User: The target is a bacterial HTH cro/C1-type domain-containing protein.

Target sequence: MEKKKYNRIKIVLAEKDVSQKSLAEHLNVGQVSVSRWCNNDAQPNIDTFYRIAEYLKVSVCELLNDTNN

Starting nanobody: QLQLVESGGGLVQPGGSLRLSCEASGSIPSDALMAWYRQAPGKQRELVAWIYSDGNIGYADSVKGRFTISRDNAKNTVYLQMNSLRPEDTAIYYCAAVFQEGGRFEVHWGKGTPVTVSS

Predicted structure:
Amino acid sequence: MEKKKYNRIKIVLAEKDVSQKSLAEHLNVGQVSVSRWCNNDAQPNIDTFYRIAEYLKVSVCELLNDTNN
Amino acid sequence: QLQLVESGGGLVQPGGSLRLSCEASGSIPSDALMAWYRQAPGKQRELVAWIYSDGNIGYADSVKGRFTISRDNAKNTVYLQMNSLRPEDTAIYYCAAVFQEGGRFEVHWGKGTPVTVSS
């Protein structure tokens, strides 16, 4: 299985009580994109990770899973 | 009405082990993520270990290699095996379920079980 859970965006949104809609509006992206990121069906690019981190007031490292074997 | 009840906490010496259990009553969505958090006095609650509905697992760096999360779907129970405990692991440990409600992800918290690691 190649699908890995590279990001923790879902968890951080839940912890911060921020809706997927609110994040999508802030980033000026479609809600479908945010939903796919939250499910790890797609990943935002690096710049977008930093924008998400800034909005949620976390470090970018808190948005990433350590996938080391 | 979902209820999460943690058990297994207590006082243990450094280097010891504890196994926490979280039993869920009520309906948990099949896509829910289950997690353990902890909160030490005067600190913010922090994520410790989590298990996705597909079985994928994650850990905080501070506990990796010492703690193991597991799930028994037949018993509707999530476990946290804590080995090589250190005084800095002292905290109230909370079970949590994360799933989508009304367009946002909600965290449903258990009551907490205290763990003290002290000689």
């Amino acid at each position: 299985m190649e699908k890995k859970k590279y990001n923790r965006i879902k968890i951080v949104l839940a912890e911060k009580d921020v809706s997927q809609k609110s994040l999508a509006e802030h980033l000026n992206v479609g809600q479908v994109s945010v939903s796919r990121w939250c499910n790890n069906d797609a990943q935002p690019n690096i710049d977008t990770f930093y924008r998400i981190a800034e909005y949620l007031k976390v470090s970018v490292c808190e948005l990433l899973n350590d996938t080391n074997n | 009405q979902l209820q999460l009840v943690e058990s297994g906490g207590g006082l243990v010496q450094p280097g010891g082990s504890l196994r926490l259990s979280c039993e869920a009553s009520g309906s948990i969505p099949s896509d829910a993520l289950m997690a353990w958090y902890r909160q030490a006095p005067g600190k913010q609650r922090e994520l410790v270990a989590w298990i996705y509905s597909d079985g994928n697992i994650g850990y905080a760096d501070s506990v990796k290699g010492r703690f193991t999360i597991s799930r028994d779907n037949a018993k509707n129970t999530v476990y946290l095996q804590m080995n090589s405990l250190r005084p800095e692991d002292t905290a109230i440990y909370y079970c949590a379920a994360v799933f989508q409600e009304g367009g946002r992800f909600e965290v449903h918290w258990g009551k907490g079980t205290p763990v003290t690691v002290s000689s």

Advisor: All structures and binding outcomes here are computed predictions, not measurements.

User: The first round swaps N to Q at position 56 of the binder, numbering each chain sequentially. This CDR2 asparagine rests against the target's K5. What happens?

Advisor: The variant is predicted to bind better, and the swap is kept. Q56 still touches K5 and adds hydrogen bonds to the target backbone at K3 and K5, probably because its amide reaches farther. Elsewhere, the binder's W50 gains a hydrogen bond to target N65, and its G103 a backbone-to-backbone one with target Q20.

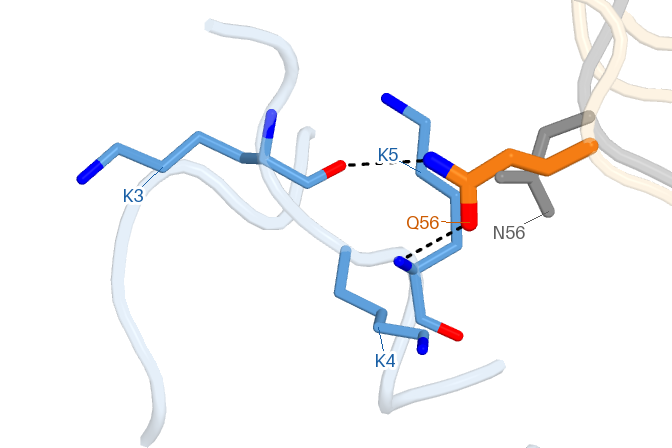
N to Q at position 56, with the old side chain gray, the new one orange and target K3, K4 and K5 blue. The close-ups each come from a single predicted structure, whose polar contacts are dashed; the description keeps to bonds found in a majority of the models.

User: What about D to W at position 31, in CDR1? The aspartate only grazes the target's K10.

Advisor: Predicted affinity is far lower than for the best design so far, and no reliable binding arrangement emerges. So slight a contact doesn't explain this, though the bulky ring may disturb the loop.

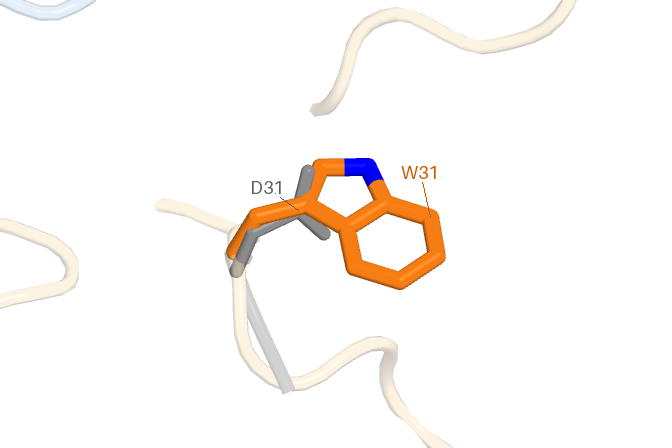
D to W at position 31, overlaid on the earlier design's pose, with no target residue near enough to draw.

User: In CDR3, G103 bonds through its backbone to the target's Q20. How does G to R at position 103 fare?

Advisor: The calculation strongly disfavors it and cannot place the binder with confidence. A long, positive side chain may be unwelcome near the target's K21.

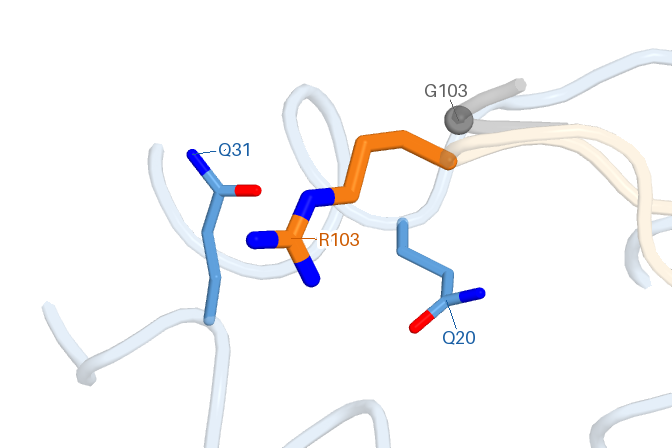
G to R at position 103, with target Q20 and Q31.

User: Next is W to N at position 50, in CDR2. The tryptophan lies against the target's R8 and I11 and hydrogen-bonds to its N65.

Advisor: This variant is predicted to bind far worse, with no dependable pose. Asparagine can form hydrogen bonds, but it probably cannot replace the broad ring covering R8 and I11.

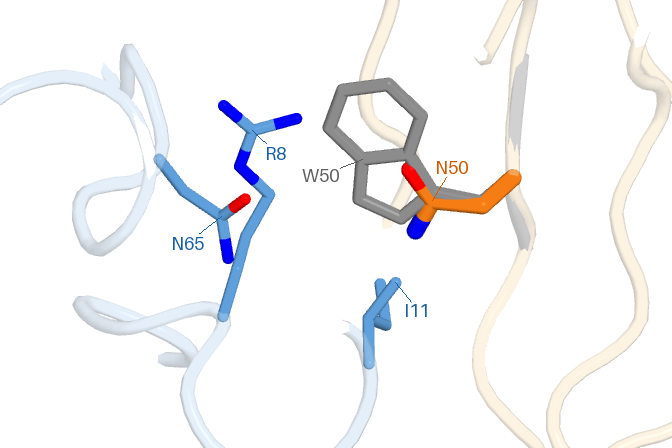
W to N at position 50, overlaid on the earlier pose, with target R8, I11 and N65.

User: And Y to L at position 52? This CDR2 tyrosine leans on the target's K5 and hydrogen-bonds to its N65.

Advisor: Predicted affinity is much lower, and the binder's placement becomes uncertain. Leucine lacks both the flat ring and the hydroxyl, and either loss could matter.

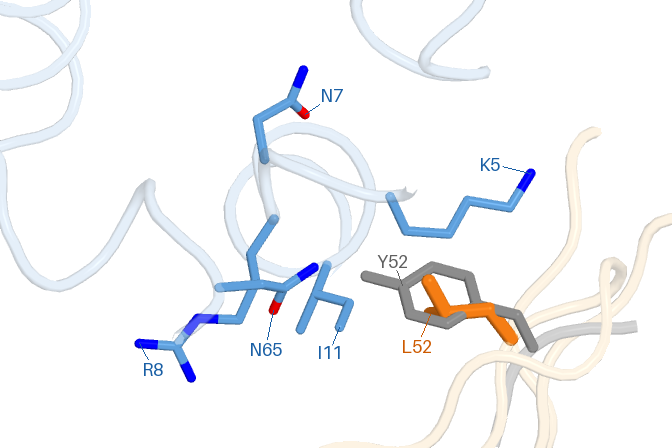
Y to L at position 52, overlaid on the earlier pose, with target K5, N7, R8, I11 and N65.

User: What does G to D at position 103 do, given the glycine's backbone bond to target Q20?

Advisor: It is favored by the calculation, so D103 joins Q56 in the best design so far. The backbone bond persists, and the binder's E106 no longer sits close to the like-charged target D17. A negative charge may suit the surroundings of target K21, which would fit arginine's result, although no salt bridge appears.

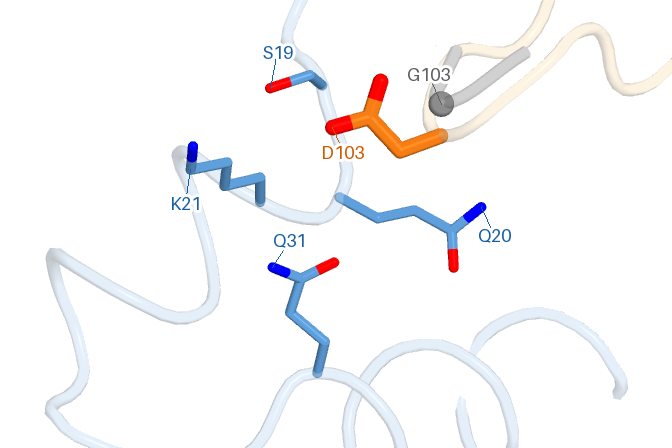
G to D at position 103, with target S19, Q20, K21 and Q31.

User: How about Y to R at position 52, replacing the tyrosine that meets target K5 and N65?

Advisor: The design is predicted to bind much worse, and no trustworthy complex results. Arginine gives up the aromatic ring, and its charge may also repel K5.

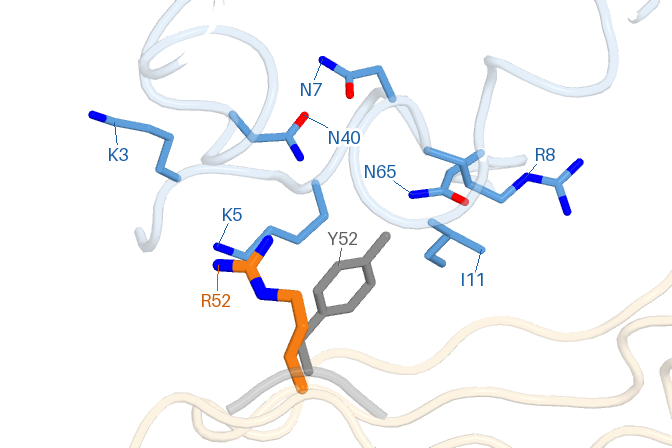
Y to R at position 52, overlaid on the earlier pose, with target residues including K5, R8 and N65.

User: This round swaps Q to N at position 100, in CDR3. The glutamine just brushes the target's Q20.

Advisor: Predicted affinity is lower, so the glutamine stays. N100 makes no lasting contact with the target. The shorter side chain may fall out of reach, though so faint a contact is a thin explanation.

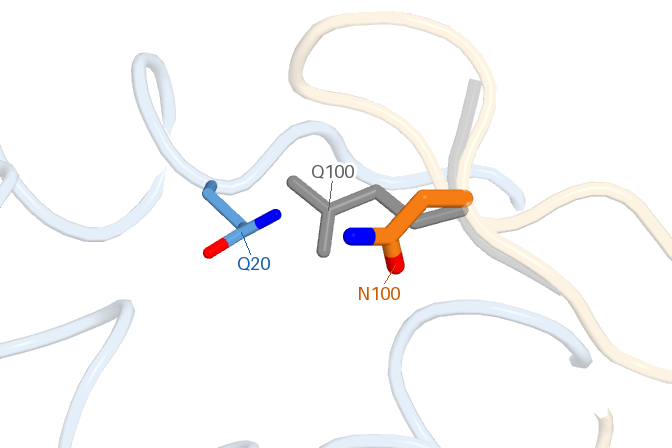
Q to N at position 100, with target Q20.

User: What of Y to L at position 52 now that the binder carries D103? The tyrosine still contacts target K5 and N65.

Advisor: Again it is heavily disfavored by the calculation, with no settled pose. The gain in CDR3 apparently cannot make up for losing this tyrosine.

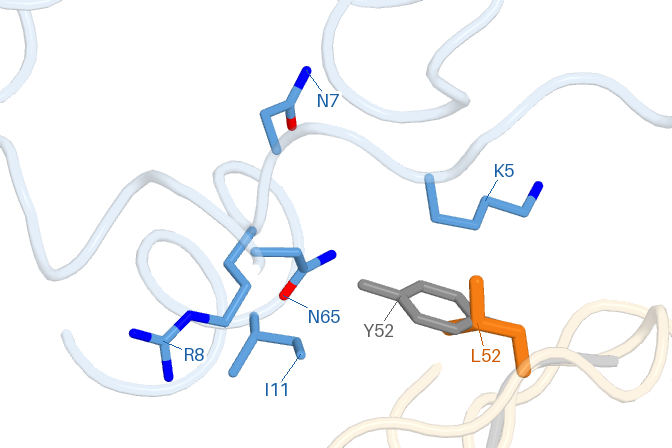
Y to L at position 52, laid onto the earlier pose beside target K5, N7, R8, I11 and N65.

User: And Y to V at position 52, starting from those same contacts with target K5 and N65?

Advisor: The valine variant is predicted to bind far worse and cannot be placed reliably. Alongside leucine and arginine, it suggests that neither hydrophobicity nor length can substitute for a ring bearing a hydroxyl.

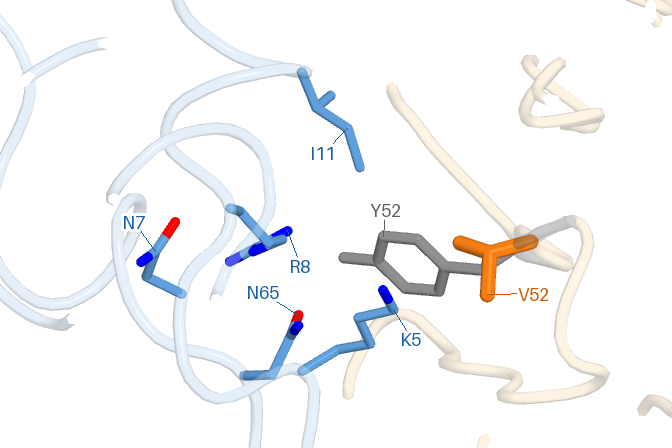
Y to V at position 52, overlaid on the earlier pose, with target K5, N7, R8, I11 and N65.

User: The binder's V107, in CDR3, sits against A14 on a target helix. What does V to I at position 107 do?

Advisor: Predicted affinity is higher, and I107 is carried forward. It keeps the contact with A14 and also reaches target E15, so the extra carbon probably covers more of the helix surface.

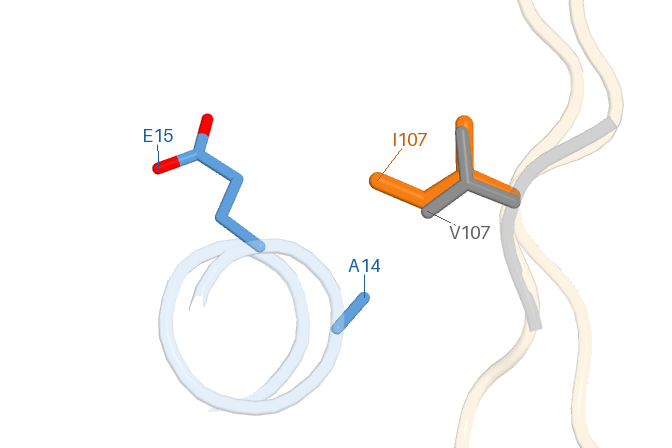
V to I at position 107, with target A14 and E15.

User: Next is I to L at position 28, a CDR1 residue with no consistent target contact.

Advisor: Predicted binding is about the same, and I28 stays. Leucine doesn't engage the target either, which likely explains the tolerance. The binder's K64 picks up a contact with target N69, to no evident benefit.

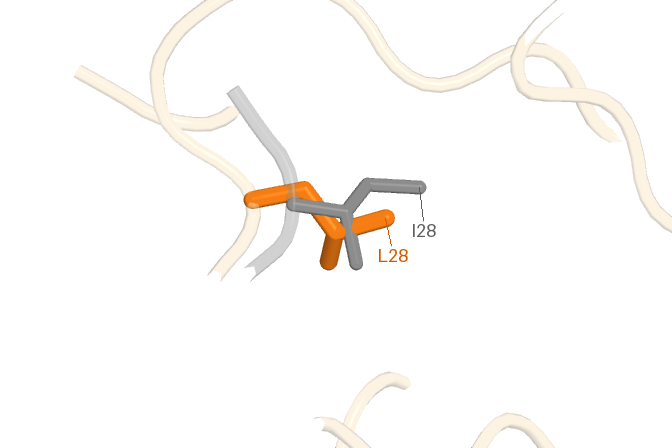
I to L at position 28, with no target residue near enough to draw.

User: And L to I at position 33, also in CDR1, where the leucine touches the target's I11?

Advisor: The calculation has no real preference, so L33 remains. Isoleucine touches I11 too, while the binder's Q56 loses a contact with target K4. Either hydrophobic shape seems adequate here.

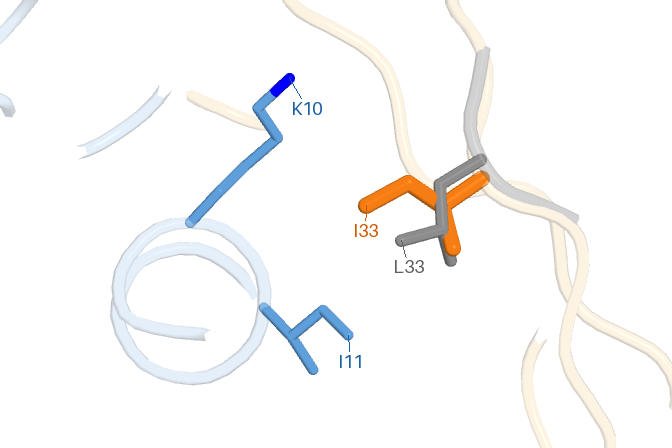
L to I at position 33, with target K10 and I11.

User: What about W to R at position 50, where the tryptophan contacts target R8, I11 and N65?

Advisor: Predicted affinity is far lower, and the pose is left unresolved. Arginine may repel R8, but asparagine's similar result points to the missing ring as the shared cause.

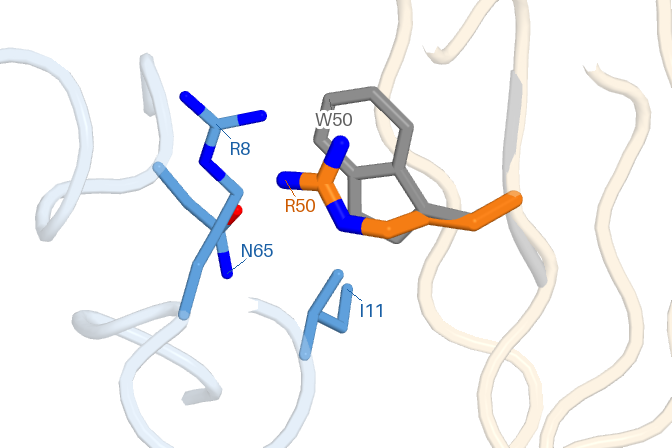
W to R at position 50, overlaid on the earlier pose, with target R8, I11 and N65.

User: How does D to Y at position 103 fare? The aspartate holds the backbone bond to target Q20.

Advisor: It is predicted to bind worse, so D103 is retained. Y103 preserves that bond and adds a contact with target Q31. Losing the negative charge plausibly costs more than the new packing returns.

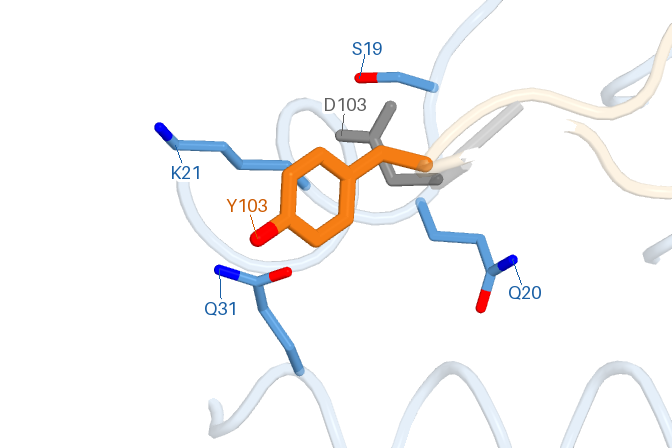
D to Y at position 103, with target S19, Q20, K21 and Q31.

User: And E to K at position 106? In the best design so far, this CDR3 glutamate has no stable contact with the target.

Advisor: The calculation favors this swap, and it is kept. K106 forms a salt bridge with target D17. Reversing the charge likely gives an otherwise idle position a way to attract that acidic residue.

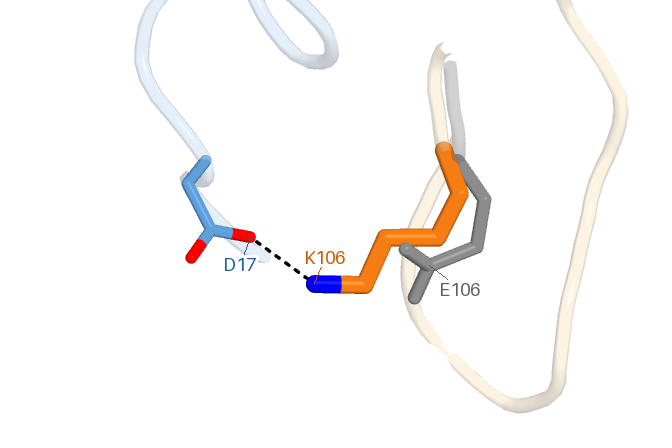
E to K at position 106, with target D17.

User: Which design comes out best overall?

Advisor: The one combining Q56, D103, K106 and I107, which is predicted to bind far better than the start and has a confidently modelled interface.

Its sequence: QLQLVESGGGLVQPGGSLRLSCEASGSIPSDALMAWYRQAPGKQRELVAWIYSDGQIGYADSVKGRFTISRDNAKNTVYLQMNSLRPEDTAIYYCAAVFQEGDRFKIHWGKGTPVTVSS

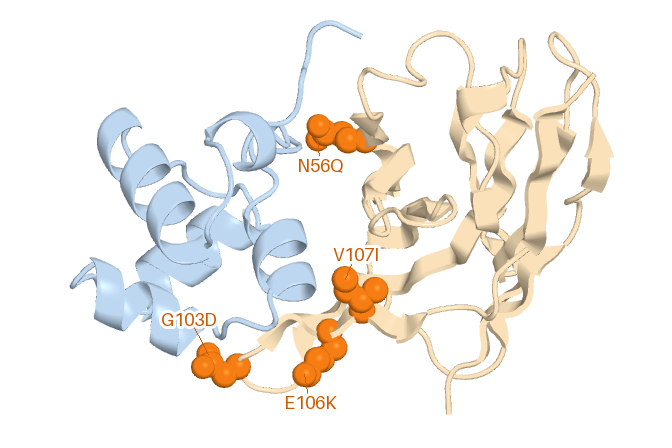
The whole final complex, with the target pale blue, the binder pale orange and the side chains that differ from the start as orange spheres.

User: What does this target want from a binder?

Advisor: In CDR2, the predictions favor the aromatic pair W50 and Y52, which together cover target K5, R8 and I11 and hydrogen-bond to its N65. Position 56 does better with an amide long enough to reach the target backbone. In CDR3, they favor aspartate at 103, a positive charge at 106 facing target D17, and isoleucine over valine at 107 against target A14 and E15. Leucine or isoleucine serves at 33.

Other modelled contacts go untested by any swap. The binder's F105 nestles among target K10, L13, A14, Q20 and C38, and framework residues Y37 and L47 meet target E15 and I11. The binder's D54, K64 and R104 form salt bridges with target K5, D66 and D17, respectively.

The predictions argue against giving up the rings at 50 and 52, placing tryptophan at 31, putting arginine or tyrosine at 103, or shortening the glutamine at 100.